User: How can a small binder cover a surface where greasy side chains lie among charged and polar ones, without burying a charge that has no partner? The target is a ribbon-helix-helix protein of the CopG family from Chloroflexota, possibly just one domain of it, and the binder is a 75-residue minibinder.

Target: MSPITKSVRLSPDESKLLAEISQAEGISEAAILRQFIRAGMNKYRLDRAIQAYQRGEVDMQAAARYAGVSVHHLMVELEKREITPPAATEKFLDGLKALAETFGGSPALHETIAAYEAQLAATPDSSTPADAEE

Starting binder: SSNMSSEEKREKIRELLIALMFGMQKGDKEKTKKAARGLISIADSEELQEFVEKLAKAGPENMLKVIEEFLKKIQ

The two are predicted to dock like this:
């Protein structure tokens, strides 16, 4: 309800830069500090949420909630940062098969699905049906 | 008289594409099919076919990029 005062000591360089920014922007030093603190806290929440998402600790919906942004906003931010969640080829392939079943498929889609199946079959595998020591 | 505004359709398509992505990332076939059926009922069939083919070609690492590009086109 009422604002709470927090105090911090600034270095002489920090104080000088704050004054310069305030003068350049035409905004009080207090307003500039509040904007920077708010931006810093928002960045911290978003960075931590994205890290948790990358580690697989939360899904994208939970990450957006932790960051205080919409899922769409999080998607845009991930793309800007060139962050793609690692998705196992096997799970993605399962998804493509589900899409083919639902849409009725297409020659191009089935061709791509076959290429992924071949790629997965070529992966090194210790469980072999025949002796492959040689 | 229109039953659903174009803005409402875009918003629903956005929600369905996000659900599709979640289903595909988790390997959740039920969720993926449900989102796909929703998209079929509301989005243009030729645009969806192109989207699915682009998604498949782009691979799992580029799923977000393809989805975001499609969302921008339907704005």
């Amino acid at each position: 309800m009422s604002p709470i005062t927090k105090s911090v000591r600034l270095s002489p360089d920090e104080s000088k830069l704050l004054a310069e920014i305030s003068q350049a922007e035409g905004i009080s030093e207090a307003a500039i500090l509040r904007q920077f603190i708010r931006a810093g806290m928002n960045k911290y929440r978003l960075d931590r949420a994205i890290q948790a998402y990358q580690r697989g600790e939360v899904d994208m919906q939970a990450a957006a909630r932790y960051a205080g942004v919409s899922v769409h906003h999080l998607m845009v931010e991930l793309e800007k940062r060139e962050i793609t969640p690692p998705a196992a080829t096997e799970k993605f392939l399962d998804g493509l098969k589900a899409l083919a079943e639902t849409f009725g498929g297409s020659p191009a889609l089935h061709e791509t699905i076959a290429a992924y199946e071949a790629q997965l079959a070529a992966t090194p595998d210790s469980s072999t049906p025949a002796d492959a020591e040689e | 008289s229109s039953n659903m505004s174009s803005e409402e359709k875009r918003e629903k398509i956005r929600e369905l594409l996000i659900a599709l992505m979640f289903g595909m990332q988790k390997g959740d076939k039920e969720k993926t099919k449900k989102a796909a059926r929703g998209l079929i009922s509301i989005a243009d069939s030729e645009e969806l076919q192109e989207f699915v083919e682009k998604l498949a070609k782009a691979g799992p690492e580029n799923m977000l990029k393809v989805i975001e590009e499609f969302l921008k086109k339907i704005q």

Advisor: It has to match both shape and chemistry. At the start, binder helices 1 and 4 meet the target around Met60, His72 and Met75, while helices 1 to 3 and a loop cover the target's Phe92, Leu99 and Phe103. Every structure and binding outcome here comes from computation, not experiment.

User: Taking the starting binder as the current lead, does mutating it with P60V and L71K leave the target more firmly bound in the predictions?

Advisor: No, far less firmly, and no reliable bound arrangement is predicted. The binder's loop residue Pro60 originally rests against the target's Ala87 and Phe92, while its Leu71 only grazes the target's His72. Losing proline's rigidity could unsettle the loop, and lysine adds a charge, but the two effects cannot be separated.

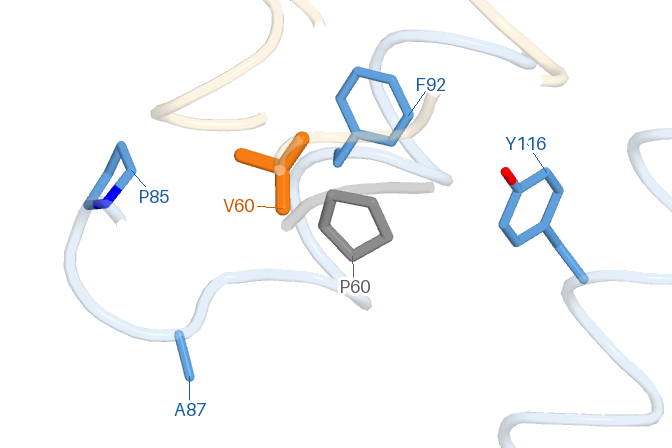
P60V near the target's Pro85, Ala87, Phe92 and Tyr116, with the old side chain gray, the new one orange and target residues blue. Dashes in these pictures mark polar contacts in a single prediction; the text counts only contacts that most of the models share.

User: Is the predicted effect of L64F on affinity enhancing, neutral or detrimental?

Advisor: Enhancing, and this design becomes the current lead. On binder helix 4, Leu64 sits among the target's Met60, Met75, Leu78 and Pro85. Phenylalanine keeps those neighbors and also reaches the target's Glu79. The broader ring probably fills this largely nonpolar hollow more completely.

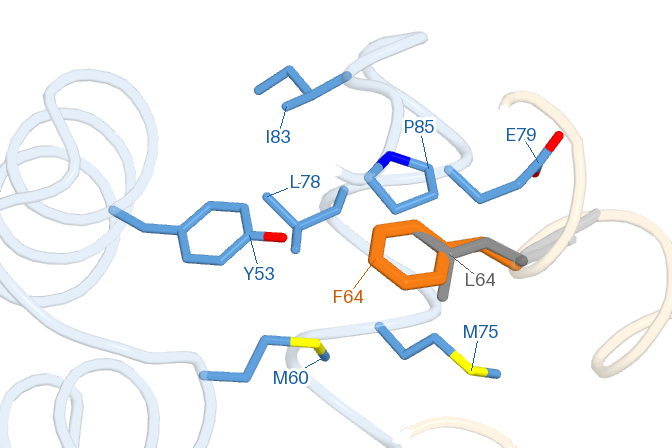
L64F among the target's Met60, Met75, Leu78, Glu79 and Pro85.

User: With R14K and K29Q, would the binder be expected to lose grip?

Advisor: No, its predicted grip stays about the same, so the current lead stands. On binder helix 1, lysine touches the target's His72 as Arg14 does. On helix 2, glutamine keeps Lys29's contacts with the target's Asp94 and Ala98 and adds a hydrogen bond to the Asp94 backbone, with no evident net benefit.

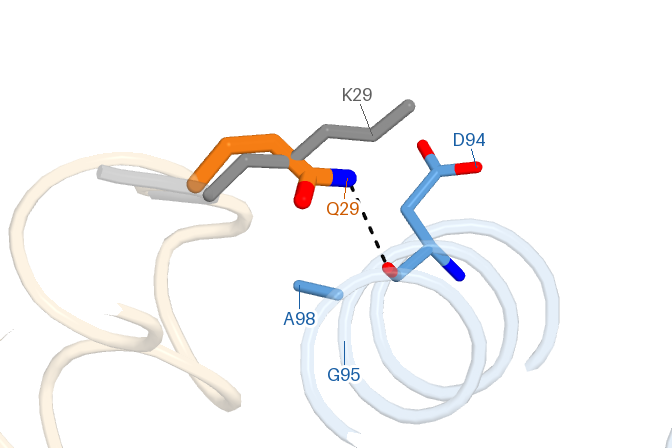
K29Q beside the target's Asp94, Gly95 and Ala98.

User: Is modelled binding impaired by R14K alone?

Advisor: No, it is preserved, and the current lead is unchanged. Both long, positive side chains lie against the target's His72, so arginine's guanidinium group seems unnecessary. This also suggests that K29Q is roughly neutral in the previous design.

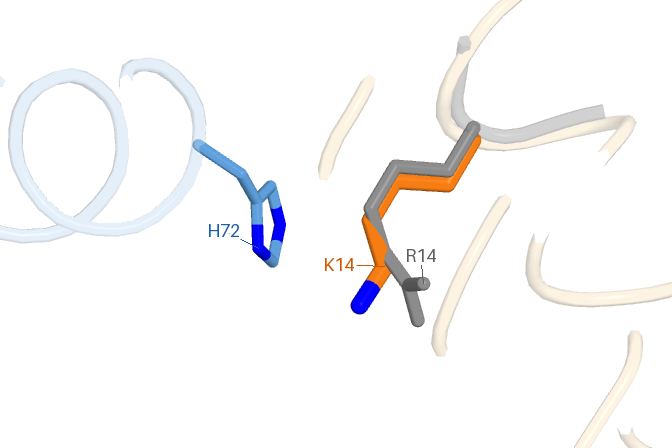
R14K next to the target's His72.

User: True or false: M21Q with Q25R weakens predicted binding.

Advisor: True, it becomes far weaker. Met21 on binder helix 1 lies against the target's Met60 and Met75, whereas glutamine only brushes Met75. Arg25 reaches the target's Ala87, where Gln25 has only glancing contacts nearby, and the binder's Phe22, Phe64 and Ile67 each lose a contact. A polar amide probably suits the methionine patch poorly, though the arginine may contribute.

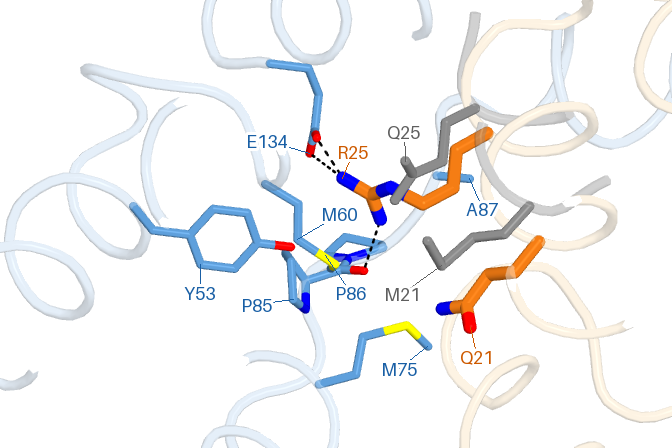
M21Q and Q25R with the target's Met60, Met75, Pro85, Pro86 and Ala87.

User: If P60W and F64Y were made, would predicted binding suffer?

Advisor: Yes, it would suffer badly. Tryptophan keeps Pro60's contact with the target's Phe92 and spreads over Pro85, Pro86 and Ala87. Tyrosine keeps Phe64's neighbors and hydrogen-bonds to the target's Tyr53. However, binder helix 3 loses contacts with the target's Phe92, Leu99 and Ser106, so the added bulk may gain locally while displacing the binder elsewhere.

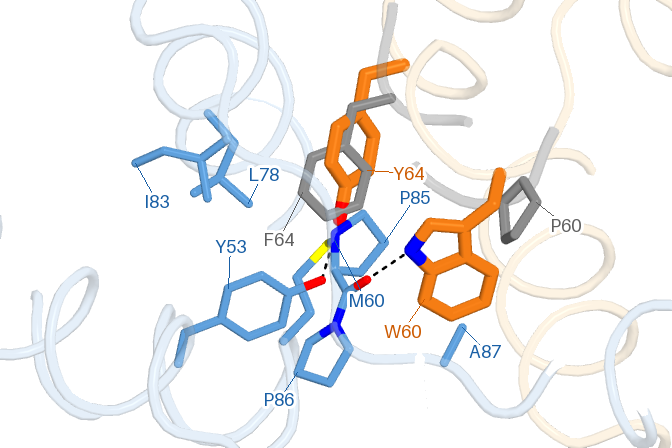
P60W and F64Y near the target's Tyr53, Met60, Leu78, Pro85 and Ala87.

User: I'm curious whether E53R with G59A holds the target more firmly than the current lead does.

Advisor: No, the predicted hold is much weaker, and the model settles on no trustworthy complex. In the current lead, Glu53 on binder helix 3 hydrogen-bonds to the target's Ser106 and touches Ala108, while Gly59 in the loop skims the target's Phe92 and Tyr116. Either the charge reversal or the loss of glycine's backbone freedom could matter.

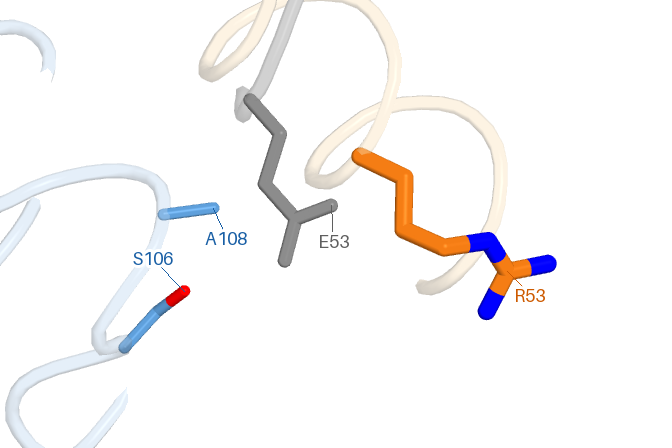
E53R near the target's Ser106 and Ala108.

User: How would you classify the predicted effect of E53R by itself?

Advisor: Detrimental, though less so than the pair. Arginine makes no lasting contact with the target, giving up Ser106 and Ala108, and the binder's Glu68 loses its hydrogen bond to the target's His72. A carboxylate can accept a hydrogen bond from serine, which arginine's side chain cannot. The milder loss suggests that G59A adds harm of its own.

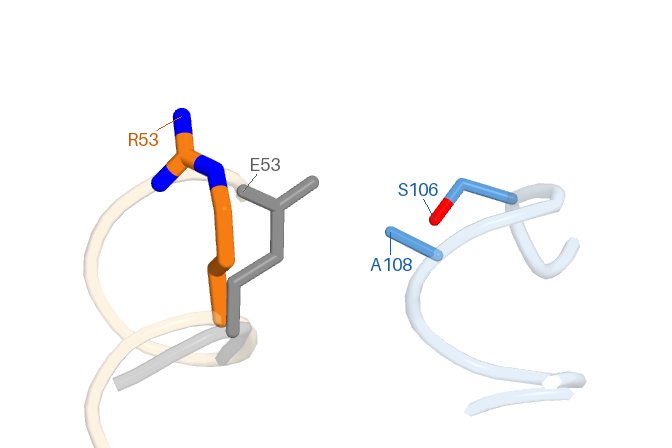
E53R with the target's Ser106 and Ala108.

User: Would K29M loosen the modelled grip?

Advisor: No, the modelled grip is about the same, and the mutation is not kept. Methionine touches the target's Asp94 and Ala98, as the binder's Lys29 does, and adds Lys97. With lysine, glutamine and methionine all tolerated, the positive charge appears dispensable here.

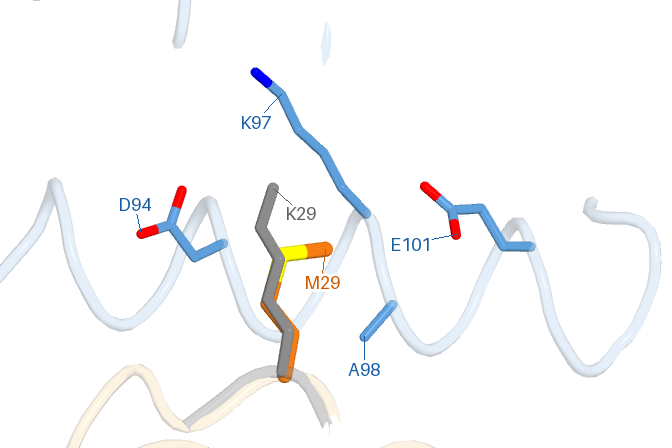
K29M beside the target's Asp94, Lys97, Ala98 and Glu101.

User: Does A56I impair binding in the predictions?

Advisor: Yes, predicted binding is severely impaired. Ala56 on binder helix 3 nestles against the target's Leu96 and Thr112, and its backbone hydrogen-bonds to Tyr116. Isoleucine adds the target's Leu109 but loses that bond, while the binder's Val52 and Leu55 come away from Leu109 and Phe92, respectively. The branched side chain probably props the helix off the surface.

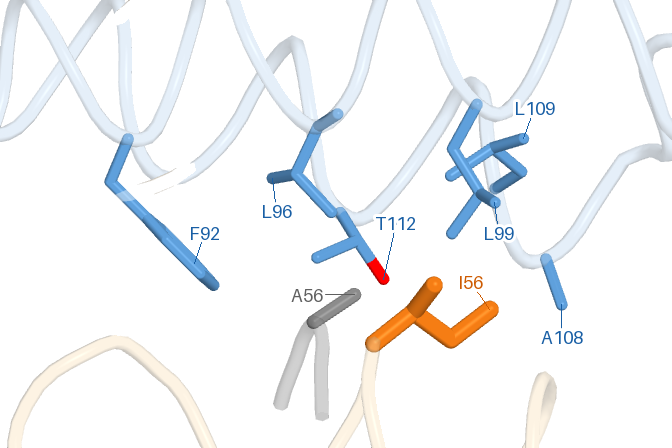
A56I among the target's Phe92, Leu96, Leu109 and Thr112.

User: True or false: L55M with L71H gives a weaker predicted binder.

Advisor: True, it is predicted to be weaker. On binder helix 3, methionine keeps Leu55's contact with the target's Phe92. On helix 4, histidine loses the contact that Leu71 has with the target's His72 in the current lead, and the binder's Ile67 leaves the target's Met75. The lost contacts point toward helix 4, but neither mutation is isolated.

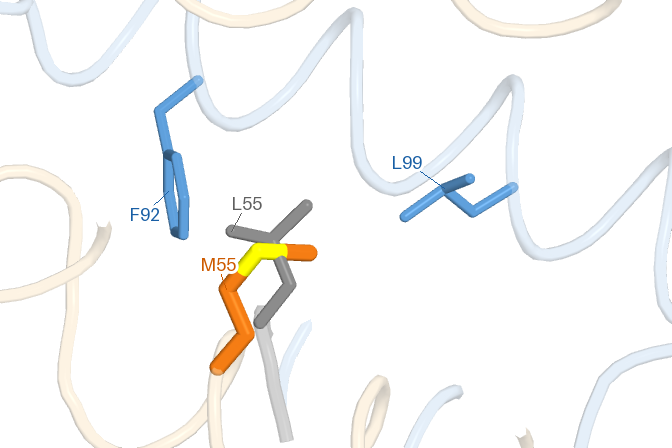
L55M near the target's Phe92 and Leu99.

User: Would computed binding suffer with E61T and I67R?

Advisor: Yes, by a large margin. The binder's loop residue Glu61 touches the target's Thr84 and Ala87, and Ile67 on helix 4 touches Met75, but neither replacement engages the target consistently. Binder helix 1 also loses contacts with the target's Met60, Gln61 and His72. A charged arginine is plausibly a poor substitute beside methionine, although the threonine may share responsibility.

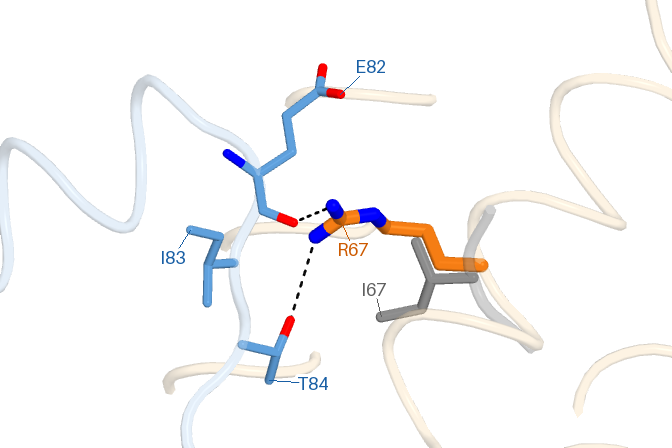
I67R near the target's Glu82, Ile83 and Thr84, with the old binder laid onto the new pose.

User: Do F22Y and V52I leave the target more firmly bound than the current lead does?

Advisor: No, less firmly, according to the model. Phe22 on binder helix 1 lies against the target's Met60, Gln61 and Val71, while tyrosine only grazes Asp59 and Gln61. On helix 3, isoleucine keeps Val52's contacts with the target's Leu99 and Leu109 and adds Phe103. The new hydroxyl is the likelier culprit, though that remains an inference.

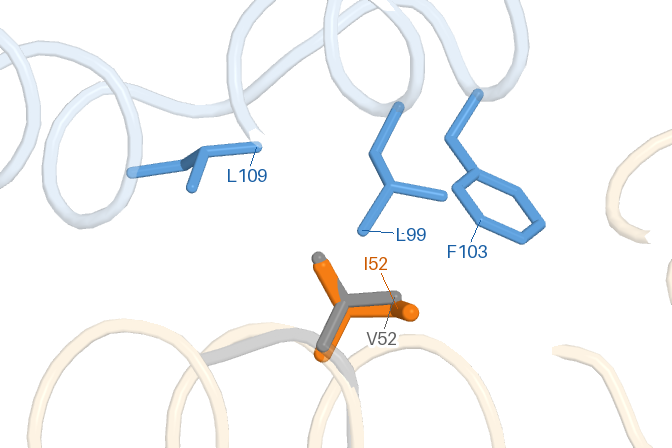
V52I among the target's Leu99, Phe103 and Leu109.

User: Are E53D and F64Y together predicted to be enhancing, neutral or detrimental?

Advisor: Detrimental. The shorter aspartate keeps the hydrogen bond to the target's Ser106 but no longer reaches Ala108. Tyrosine leaves the target's Met60 and hydrogen-bonds to the backbone of Ile83. Both designs containing Tyr64 gain a hydrogen bond yet fare worse, although each carries another mutation.

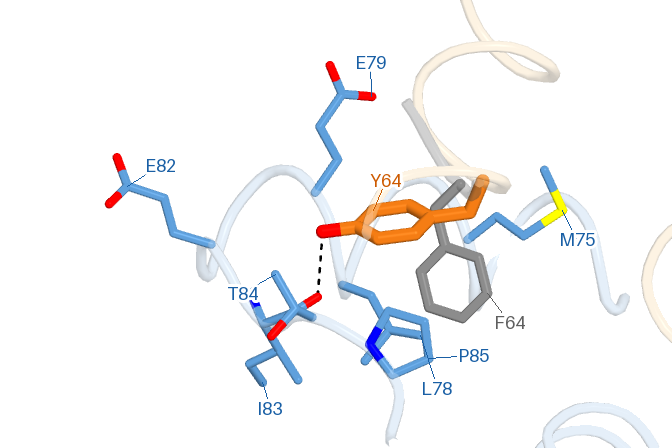
F64Y among the target's Met75, Leu78, Glu79, Ile83 and Pro85.

User: Would an A58P variant lose grip in the model?

Advisor: Yes, its modelled grip would loosen greatly. Ala58, at the end of binder helix 3, has no regular partner on the target, and proline merely brushes Tyr116. The binder's Leu55 loses the target's Phe92, and Ala56 loses Thr112 and its hydrogen bond to Tyr116. Proline lacks the backbone NH that a helix uses, so it probably distorts this turn, and new contacts elsewhere do not compensate.

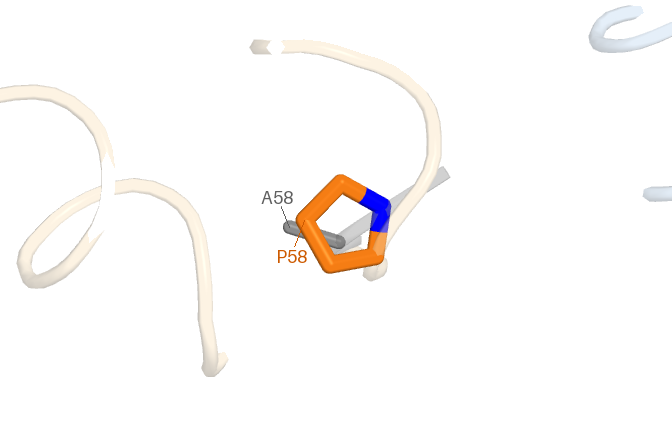
A58P, with no target residue close enough to be drawn.

User: Is predicted binding impaired by S45M?

Advisor: No, it is preserved, but the mutation is not carried forward. Ser45 on binder helix 3 stays clear of the target, whereas methionine reaches Phe103. The binder's Leu20 also gains the target's Leu99, and its Gln49 hydrogen-bonds to the Phe103 backbone. The contacts do not explain why these additions bring no clear gain.

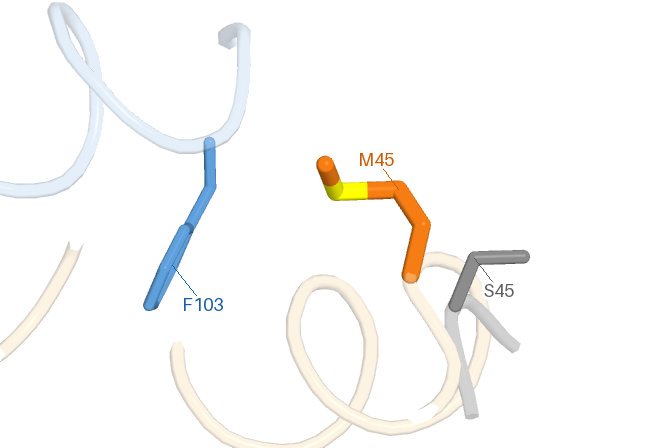
S45M next to the target's Phe103.

User: True or false: R14S with F64L weakens computed binding.

Advisor: True, computed binding weakens. Serine is too short to do more than graze the target's His72, and the binder's Glu68 loses its hydrogen bond to that residue. Leucine loses Phe64's contact with the target's Met60. Undoing the earlier L64F gain probably accounts for some of the drop, leaving serine's share uncertain.

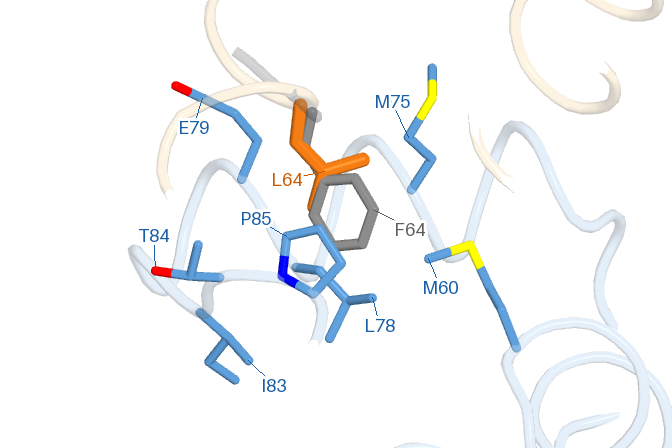
F64L among the target's Met60, Met75, Leu78, Glu79 and Pro85.

User: If F22L and E68M were made, would predicted binding suffer?

Advisor: No, predicted binding would improve, and this design becomes the current lead. Leucine keeps Phe22's contacts with the target's Met60 and Gln61 but gives up Val71. On binder helix 4, methionine keeps Glu68's contact with the target's Val76 and trades the His72 hydrogen bond for contacts with Met75 and Glu79. The binder's Lys26 gains a salt bridge to the target's Asp59, while Met24 and Val52 lose some leucine contacts. Replacing an acid near Glu79 with a nonpolar chain plausibly helps, but the credit belongs to the pair.

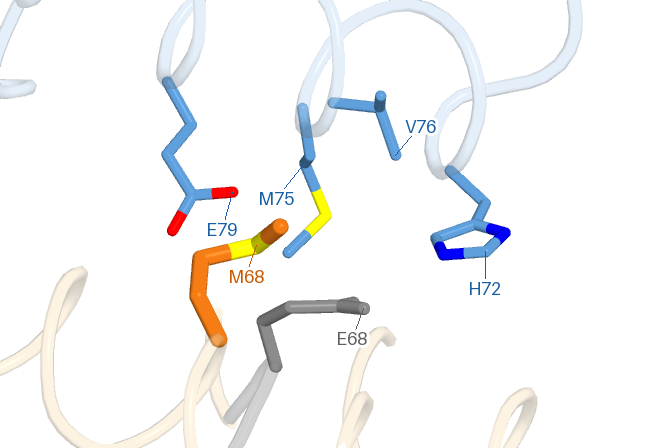
E68M beside the target's His72, Met75, Val76 and Glu79.

User: Does Q49M bind the target more firmly than the current lead in the predictions?

Advisor: No, about as firmly, so it is not kept. Neither glutamine nor methionine at this spot on binder helix 3 makes a persistent contact with the target, so the added hydrophobicity seems to go unused.

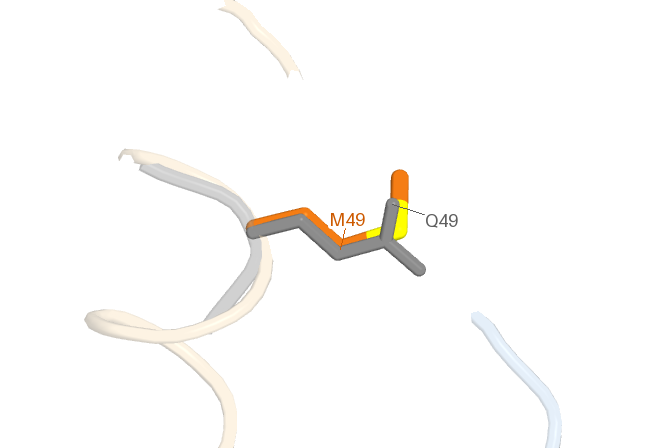
Q49M, with no target residue near enough to be shown.

User: Which design is best overall?

Advisor: The one carrying L64F, F22L and E68M. It is predicted to bind far better than the starting binder, and its interface is modelled with confidence.

Final binder: SSNMSSEEKREKIRELLIALMLGMQKGDKEKTKKAARGLISIADSEELQEFVEKLAKAGPENMFKVIMEFLKKIQ

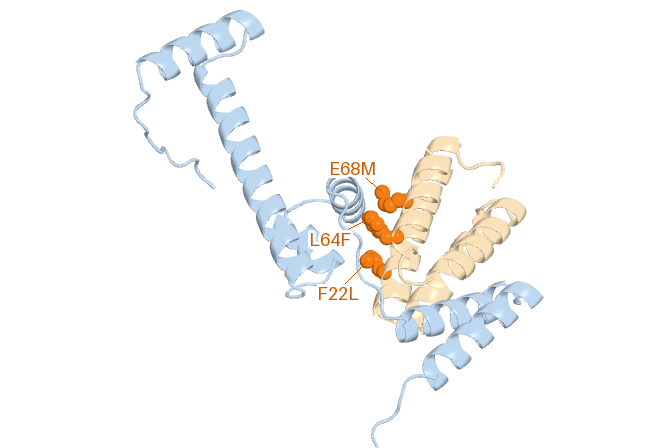
The whole final complex, with the target pale blue, the binder pale orange and side chains that differ from the start as orange spheres.

User: So what does this target want from a binder?

Advisor: The predictions favor nonpolar side chains of the right size on two patches. On the first, the binder's Ile18, Met21, Leu22, Phe64 and Met68 cover the surface around the target's Met60, Met75, Val76 and Pro85. Phenylalanine over leucine at binder position 64 is the only gain traced to a single mutation, while Leu22 and Met68 are supported together.

On the second patch, the binder's Met24, Thr32, Ala36, Ile40, Val52, Leu55 and Met63 cover the target's Phe92, Leu99 and Phe103. Here the predictions favor a small residue at binder position 56 and an undisturbed turn through Ala58, Gly59 and Pro60. Around the edges, the binder's Lys26, Lys33 and Lys72 pair with the target's Asp59, Glu101 and Glu79, respectively. Binder position 14 accepts arginine or lysine, and positions 29, 45 and 49 tolerate the changes tried.

The clearest things to avoid in the binder are branched bulk at 56, proline at 58 and arginine at 53, although Glu53's hydrogen bond is absent from the final model. Paired mutations also caution against polar or charged residues at 21, 67 and 71, tyrosine at 22 or 64, and replacing Pro60. Above all, the predictions favor a close fit across both patches over extra contacts at any one spot.